The target is a peptidyl-prolyl cis-trans isomerase from Oceanospirillales.

Target sequence: MTRIAPLCEVTTEYVVTDEDGERLAASTPEMPLRYIHGTGQMLPALEDALEGCQAGDTLGVTLTPAQAYGPHRPELVFEAVRENLPQDRDIRVGMTLTPGGQRGKFSLKVVGLTERGAMLDGNHPLAGRMATWELRVLEVRPGKRPAQGKLEYQPIHWVEVE

Starting minibinder: MAKFIFSEDVKMSSKERIKELKKLEKRLKKLKKKDPSLKYFLSDVEFLIEAEANGESDVSDVKLDAFIVALKKFVDKLEQ

The predicted pose of the binder on its target:
């Protein structure tokens, strides 16, 4: 069995929970997490924990904000006026908006309503939060060159919170 | 708690948004050396530049005018 090393293509399942045990994100059978190890597509603390693992291995890693997405940054909470918001639906607190369309990995959460529009939060959902990642390695394929183009952070499917 | 910033009359063209985002991208690349957690935020800014360049801002859920103003204030604070 191949063990995880730099340039390996790794496929994992994951569940992310907060400190109260509430599920924040999870893979599905159709959408596992796949990345090229050692290329910066994953959080460094997760790559460190996965180094040397093989298919069938499971592990849990609890990350602080410093090890993950940093502190919550109040400067990234801002008002968007109504003309800058979607015109085809009602805006409500807890809703997620995606600048750049549905292919976007970036989202804004509605955290309040105002007379002029809405307050949006541009922080990562885990900014300022501790979270535990439960990982299961499904497959490790020996080193390959990264795909052509820019290496990007792999998208995590975050559960919408109320 | 968080300090809210109200944007009353911020309006930018797509070219202006791209220009401002590219300036912010350069500043964030410099700051990333001291704060590696900015790597993921920088990746988001790079995505938004591409989306604007492809015309996707006109069909997106939200226009980025006020967000860019908030980003400027955020980056200003990091540089101080």
């Amino acid at each position: 069995m191949t063990r995880i090393a730099p340039l390996c293509e790794v496929t994992t399942e994951y569940v992310v929970t907060d400190e109260d045990g509430e599920r924040l994100a999870a893979s599905t059978p159709e959408m596992p997490l796949r990345y090229i190890h050692g290329t910066g597509q994953m959080l460094p603390a997760l790559e460190d924990a996965l180094e040397g693992c093989q298919a069938g291995d499971t592990l849990g890693v609890t990350l602080t904000p410093a090890q993950a997405y940093g502190p919550h940054r109040p400067e990234l909470v801002f008002e968007a006026v109504r003309e800058n918001l979607p015109q085809d639906r009602d805006i409500r607190v807890g809703m997620t908006l995606t600048p750049g369309g549905q292919r976007g990995k970036f989202s804004l959460k509605v955290v309040g309503l105002t007379e002029r529009g809405a307050m949006l939060d541009g922080n990562h959902p885990l900014a300022g939060r501790m979270a535990t990642w439960e990982l299961r390695v499904l497959e490790v394929r020996p080193g390959k060159r990264p795909a052509q183009g820019k290496l990007e952070y792999q998208p995590i499917h975050w559960v919408e919170v109320e | 708690m968080a300090k809210f910033i109200f944007s009353e009359d911020v309006k930018m063209s797509s070219k202006e948004r791209i220009k401002e985002l590219k300036k912010l991208e350069k500043r964030l690349k410099k700051l990333k050396k001291k704060d590696p957690s900015l790597k993921y935020f920088l990746s988001d800014v790079e995505f938004l530049i591409e989306a604007e360049a492809n015309g996707e801002s006109d069909v997106s859920d939200v226009k980025l005018d006020a967000f860019i103003v908030a980003l400027k204030k955020f980056v200003d604070k990091l540089e101080q």

Every structure and binding outcome here is a prediction, with no measured affinity behind it.

## Mutant 1: F67L

Binder Phe67, in helix 4, rests against target Phe78, Phe106 and Leu108. With F67L, computed binding goes down. Leucine keeps both phenylalanines and trades Leu108 for Pro99, so an aromatic ring probably fills this hydrophobic patch better.

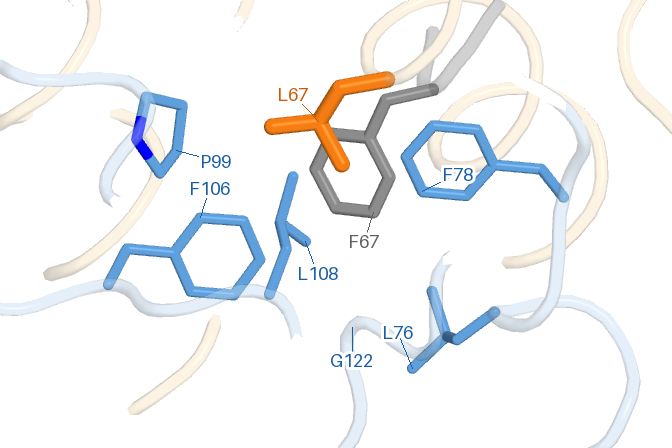
F67L near target Phe78, Phe106 and Leu108, with the old side chain gray, the new one orange and target residues blue. The close-ups each come from a single predicted structure, whose polar contacts are dashed; only those that persist from model to model count as bonds in the text.

## Mutant 2: E46W, S60E, A66I, L78E

Binder Glu46 pairs with target Lys150, Ser60 touches Pro99 and Gly100, Ala66 meets Phe78, and Leu78 grazes Arg73. The modelled interface deteriorates. Trp46 finds no steady partner, Glu60 hardly reaches the target, and Glu78 sits near target Glu75. Lost contacts and charge repulsion may both contribute.

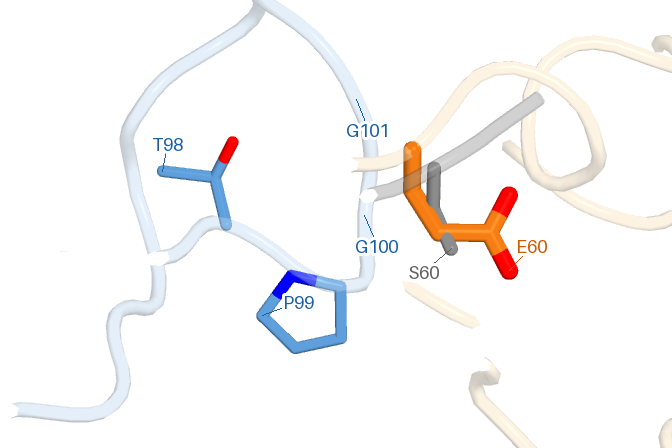
S60E beside target Thr98 through Gly101.

## Mutant 3: F6Y, K39E, E46D, F74P

Binder Phe6 grazes target Glu79 and Arg116, Lys39 hydrogen-bonds to the Gly40 backbone, Glu46 pairs with Lys150, and Phe74 covers Arg73, Glu75 and Leu76. Computed binding is about unchanged. The pose shifts, and a hydrogen bond from Tyr6 to target Asn84 may help offset the contacts lost at binder positions 39 and 46.

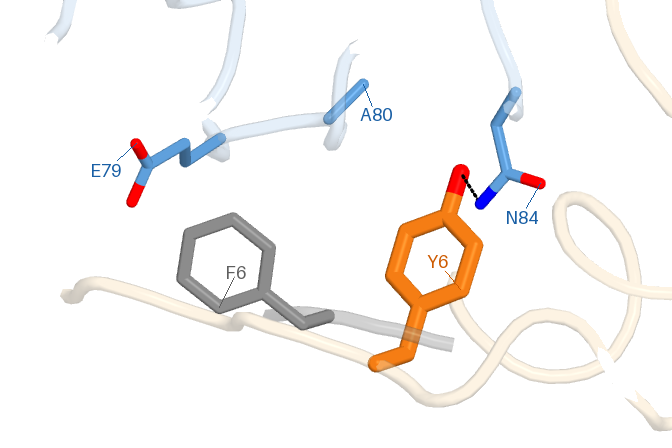
F6Y near target Glu79, Ala80 and Asn84, with the old binder laid onto the new pose.

## Mutant 4: S7R, K39L

Binder Ser7 lightly touches target Glu79 and Arg116, while Lys39 bonds to Gly40. The modelled interface holds level. Arg7 has no lasting contact, and Leu39 lies against target Met42 and Leu43, apparently an even trade of hydrogen bonding for hydrophobic packing.

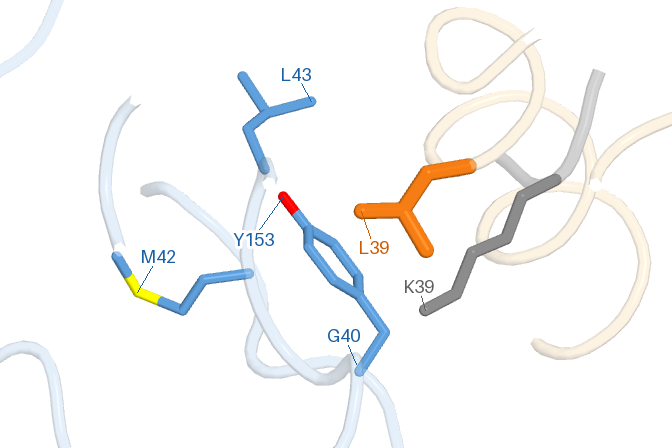
K39L near target Gly40, Met42 and Leu43.

## Mutant 5: F4V, Y40R

Binder Phe4 contacts target Val77, and Tyr40 sits on Leu43, Tyr69 and Tyr153. This mutant is expected to be a weaker binder. Val4 only skims the surface, while Arg40 reaches target His124 and bonds to the Gly122 backbone, which seemingly cannot repay the lost aromatic packing.

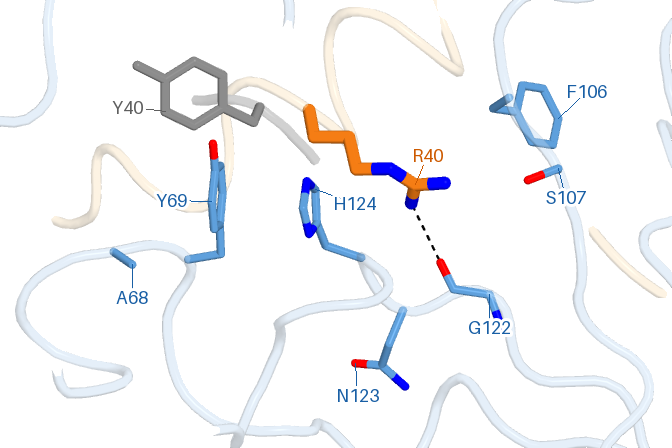
Y40R near target Tyr69, Gly122 and His124.

## Mutant 6: S37T, S43E

In binder helix 3, Ser37 brushes target Ala68, Gly70 and Arg73, and Ser43 brushes Lys105 and Tyr153. The pair is predicted to stabilize the complex and enters the baseline. Thr37 settles onto target Tyr69 and Gly70, plausibly through its added methyl group. Glu43 only grazes Lys105, though their opposite charges may help. Neither substitution is tested alone.

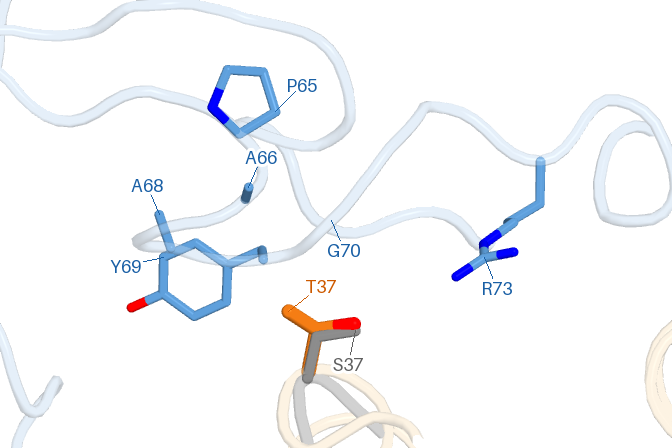
S37T beside target Tyr69 and Gly70.

## Mutant 7: S57K, F67Y, L71F, F74Y

Binder Ser57 has no steady partner, Phe67 touches target Phe78 and Phe106, and Leu71 and Phe74 share Leu76. Computed binding goes down sharply. Tyr74 bonds to target Arg73, but the pose shifts, Phe71 disengages, and binder Phe47 loses Lys105 and Phe106. Enlarging three helix 4 residues together may crowd this face.

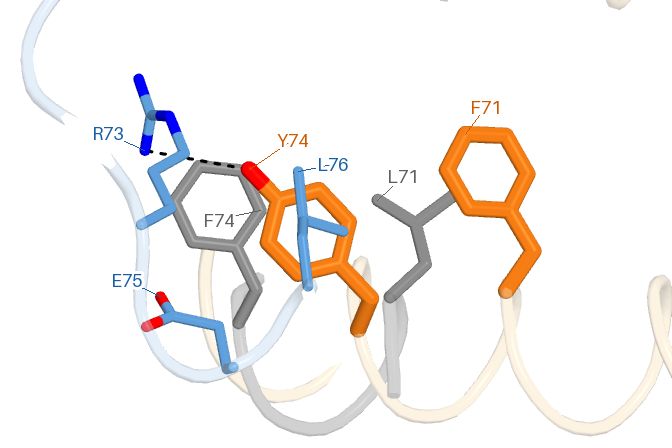
F74Y and L71F near target Arg73, Glu75 and Leu76.

## Mutant 8: E56T, L64A, A66R, L71V

Binder Glu56 pairs with target Arg103, while Leu64, Ala66 and Leu71 touch Pro99, Phe78 and Leu76, respectively. The modelled interface deteriorates severely. No reliable pose emerges, so contacts cannot explain the result, although trimming two leucines and adding a bulky charge could disrupt hydrophobic packing.

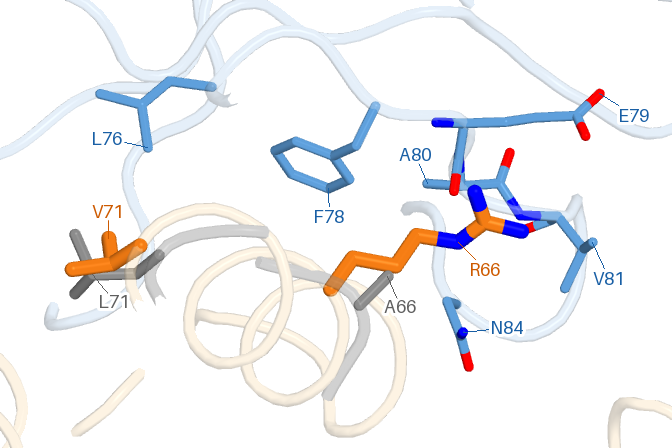
A66R and L71V near target Leu76 and Phe78, with the mutant laid onto the baseline pose.

## Mutant 9: Y40M, L48M, F67Y, F74Y

Binder Tyr40 contacts target Leu43 and Tyr69, Leu48 and Phe67 share Phe106, and Phe74 covers Arg73, Glu75 and Leu76. A far weaker binder is expected. It cannot be placed with confidence, and no single substitution can be blamed.

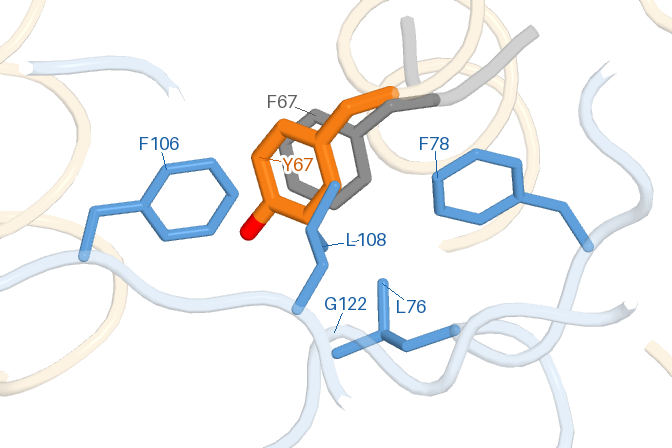
F67Y with target Leu76, Phe78 and Phe106.

## Mutant 10: R17A, F47S

Binder Arg17 makes no steady contact, while Phe47 lies on target Gly100, Lys105 and Phe106. Computed binding barely moves. In a shifted pose, Ser47 bonds to the Lys105 backbone, and binder Phe41 and Val45 reach Phe106, perhaps compensating for the missing ring.

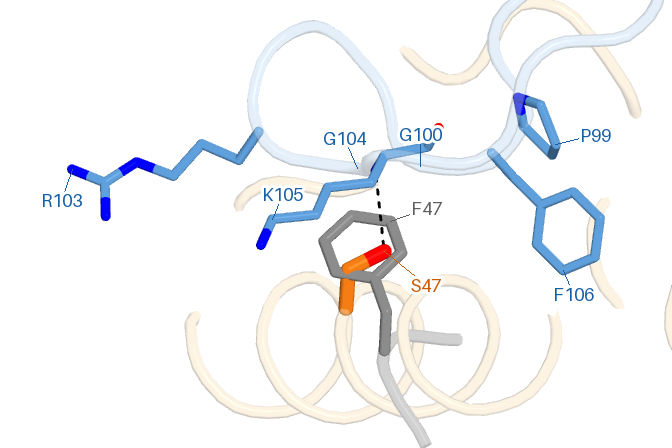
F47S near target Gly104, Lys105 and Phe106.

## Mutant 11: P36F, D44F, F47Y, D61E

Binder Pro36 lacks a partner, Asp44 and Phe47 touch target Phe106, and Asp61 engages Pro86, Arg89 and Thr98. The modelled interface improves, and all four substitutions join the baseline.

The pose shifts. Phe36 meets target Leu43 and Pro44, and Phe44 spreads across Pro99, Gly100, Gly104 and Phe106, an uncharged surface likely to suit a ring better than a carboxylate. Tyr47 bonds to the target's Gly100 backbone, while Glu61 keeps the Arg89 salt bridge and bonds more extensively with Thr98. The credit cannot be divided among them.

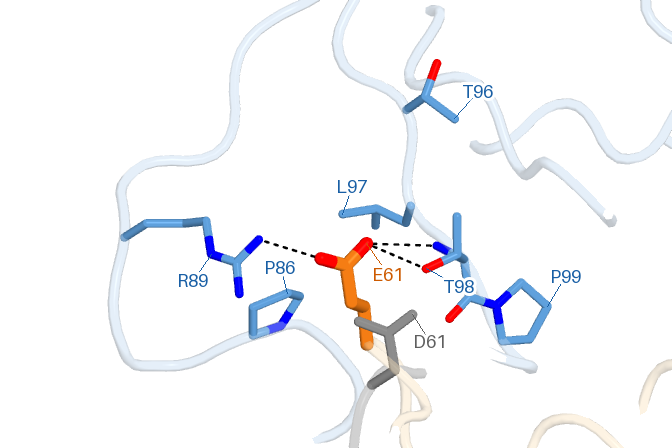
D61E near target Arg89, Leu97 and Thr98.

## Mutant 12: S7G

Binder Ser7 now touches target Val81. Removing its side chain is predicted to leave the complex about as stable. Gly7 only grazes Val81 and Asn84, suggesting that the contact matters little.

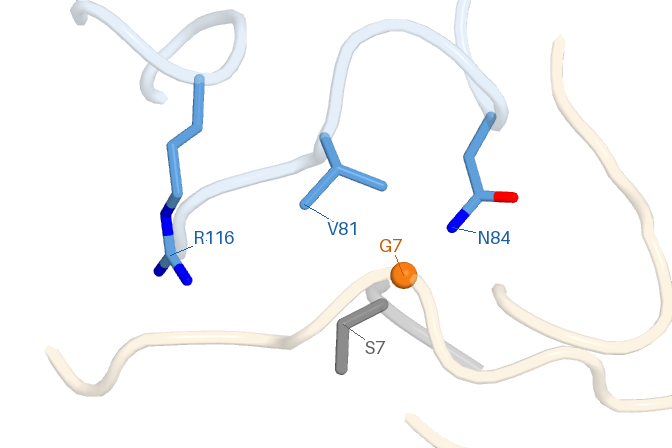
S7G near target Val81 and Asn84.

## Mutant 13: F41A, Y47E, V59L, F74K

Binder Phe41 touches target Leu76 and Phe106, Tyr47 and Val59 line the loop around Gly100, and Phe74 meets Leu76. Computed binding goes down. Glu47 and Lys74 find backbone hydrogen bonds, but Ala41 loses contact and Leu59 nearly does. Removing three aromatic rings probably costs more than those bonds return.

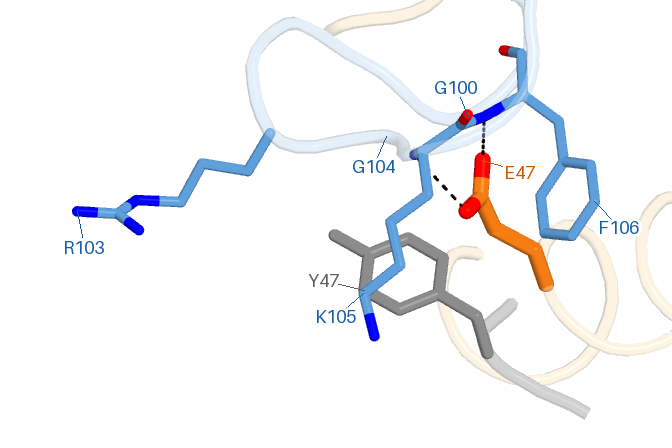
Y47E near target Gly100, Lys105 and Phe106.

## Mutant 14: F6Q, D35W

Binder Phe6 lies against target Phe78, Ala80 and Asn84 and pairs backbones with Glu79, while Asp35 forms a salt bridge with Arg73. The mutant is expected to bind about as well. The pose shifts and neither new residue holds a contact, so the old interactions appear replaceable.

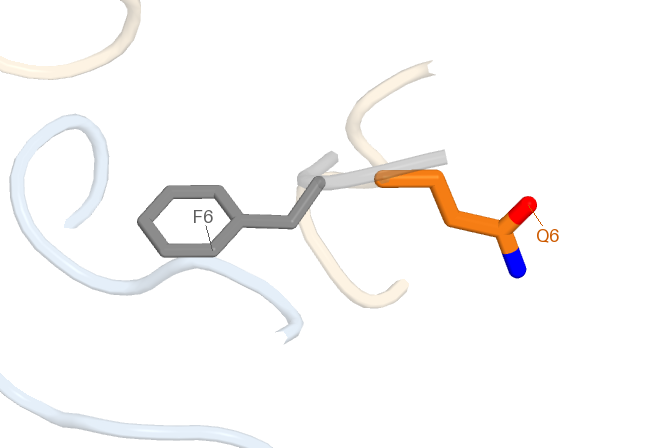
F6Q, with the old binder laid onto the new pose and no target residue near enough to draw.

## Mutant 15: K3I, F6Y, V59T, E61L

Binder Lys3 touches target Met119, Phe6 sits by Phe78, Val59 meets Gly101, and Glu61 holds Arg89 and Thr98. These substitutions are predicted to destabilize the complex. In the altered pose, Ile3 reaches target Val77, but Tyr6 and Thr59 disengage. Leu61 loses the salt bridge and hydrogen bonds, a plausible cause that is not isolated here.

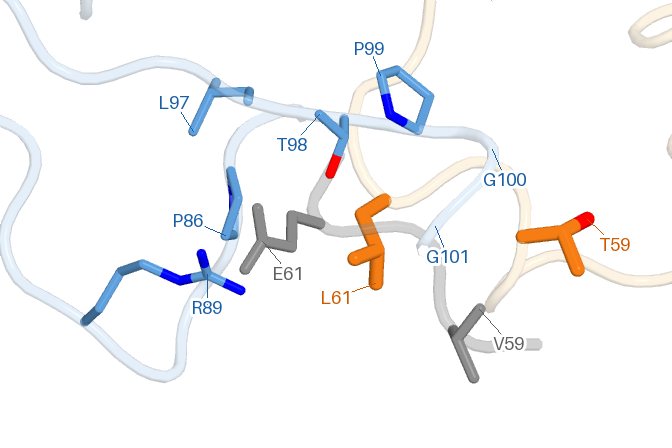
E61L and V59T near target Arg89, Thr98 and Gly101.

## Mutant 16: Y40Q

Binder Tyr40 now rests on target Phe106 and His124 and bonds to the Ser107 backbone. With glutamine, the modelled interface deteriorates. Gln40 touches target Tyr69 instead, suggesting that a flexible polar chain cannot replace the ring's broad packing.

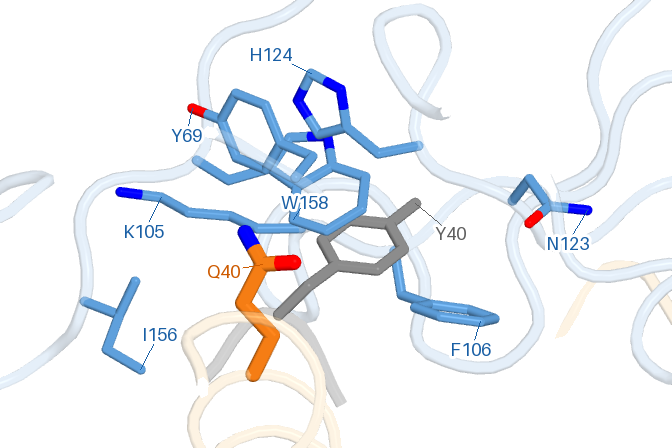
Y40Q near target Tyr69, Phe106 and His124.

## Mutant 17: F67Y

Binder Phe67 sits among target Phe78, Pro99, Phe106 and Leu108. Computed binding goes up, making this the baseline. The pose shifts, and Tyr67 lies against target Leu76, Phe78 and Gly122, hydrogen-bonding to the Gly122 backbone. The hydroxyl probably adds a polar anchor while preserving aromatic packing. Mutants 7 and 9 also carry F67Y, so their losses may reflect the accompanying substitutions or the earlier baseline.

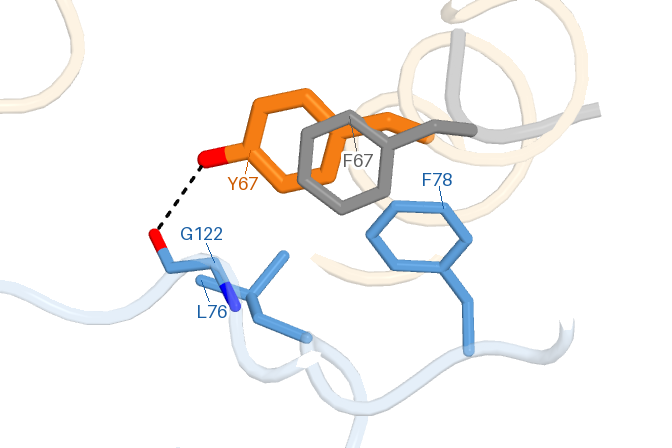
F67Y near target Leu76, Phe78 and Gly122, with the old binder laid onto the new pose.

## What the predictions favor

Mutant 17 is the best design overall, carrying P36F, S37T, S43E, D44F, F47Y, D61E and F67Y. Its interface is confidently modelled, and it is expected to be a far stronger binder than the start.

Final sequence: MAKFIFSEDVKMSSKERIKELKKLEKRLKKLKKKDFTLKYFLEFVEYLIEAEANGESDVSEVKLDAYIVALKKFVDKLEQ

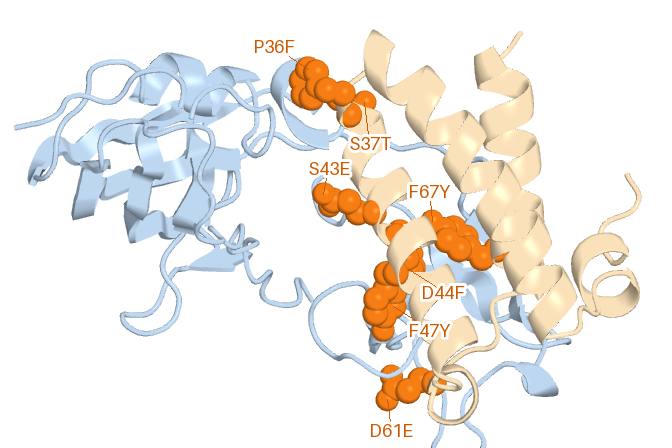
The final complex, with the target pale blue, the binder pale orange and side chains that differ from the start as orange spheres.

The predictions favor an aromatic face on binder helix 3: Phe36 against target Pro44, Tyr40 against Phe106 and His124, and Phe44 and Tyr47 along the loop from Pro99 to Phe106. The smaller Thr37 fits by target Tyr69 and Gly70. In the following binder loop, they favor an acid at position 61 for target Arg89 and Thr98, with hydrophobic Val62 and Leu64 on Pro99. In helix 4, tyrosine at 67 combines packing with a bond to the target backbone. Single substitutions support the choices at 40 and 67, while the others rest on grouped changes or contacts alone.

Binder positions 6, 7, 35 and 39 appear tolerant, and 47 accepts serine in a shifted pose. The predictions disfavor losing the ring at 40 or 67. Less certainly, they disfavor removing the acid at 61, placing an acid near target Glu75, and enlarging or trimming several hydrophobic contacts around helix 4 at once.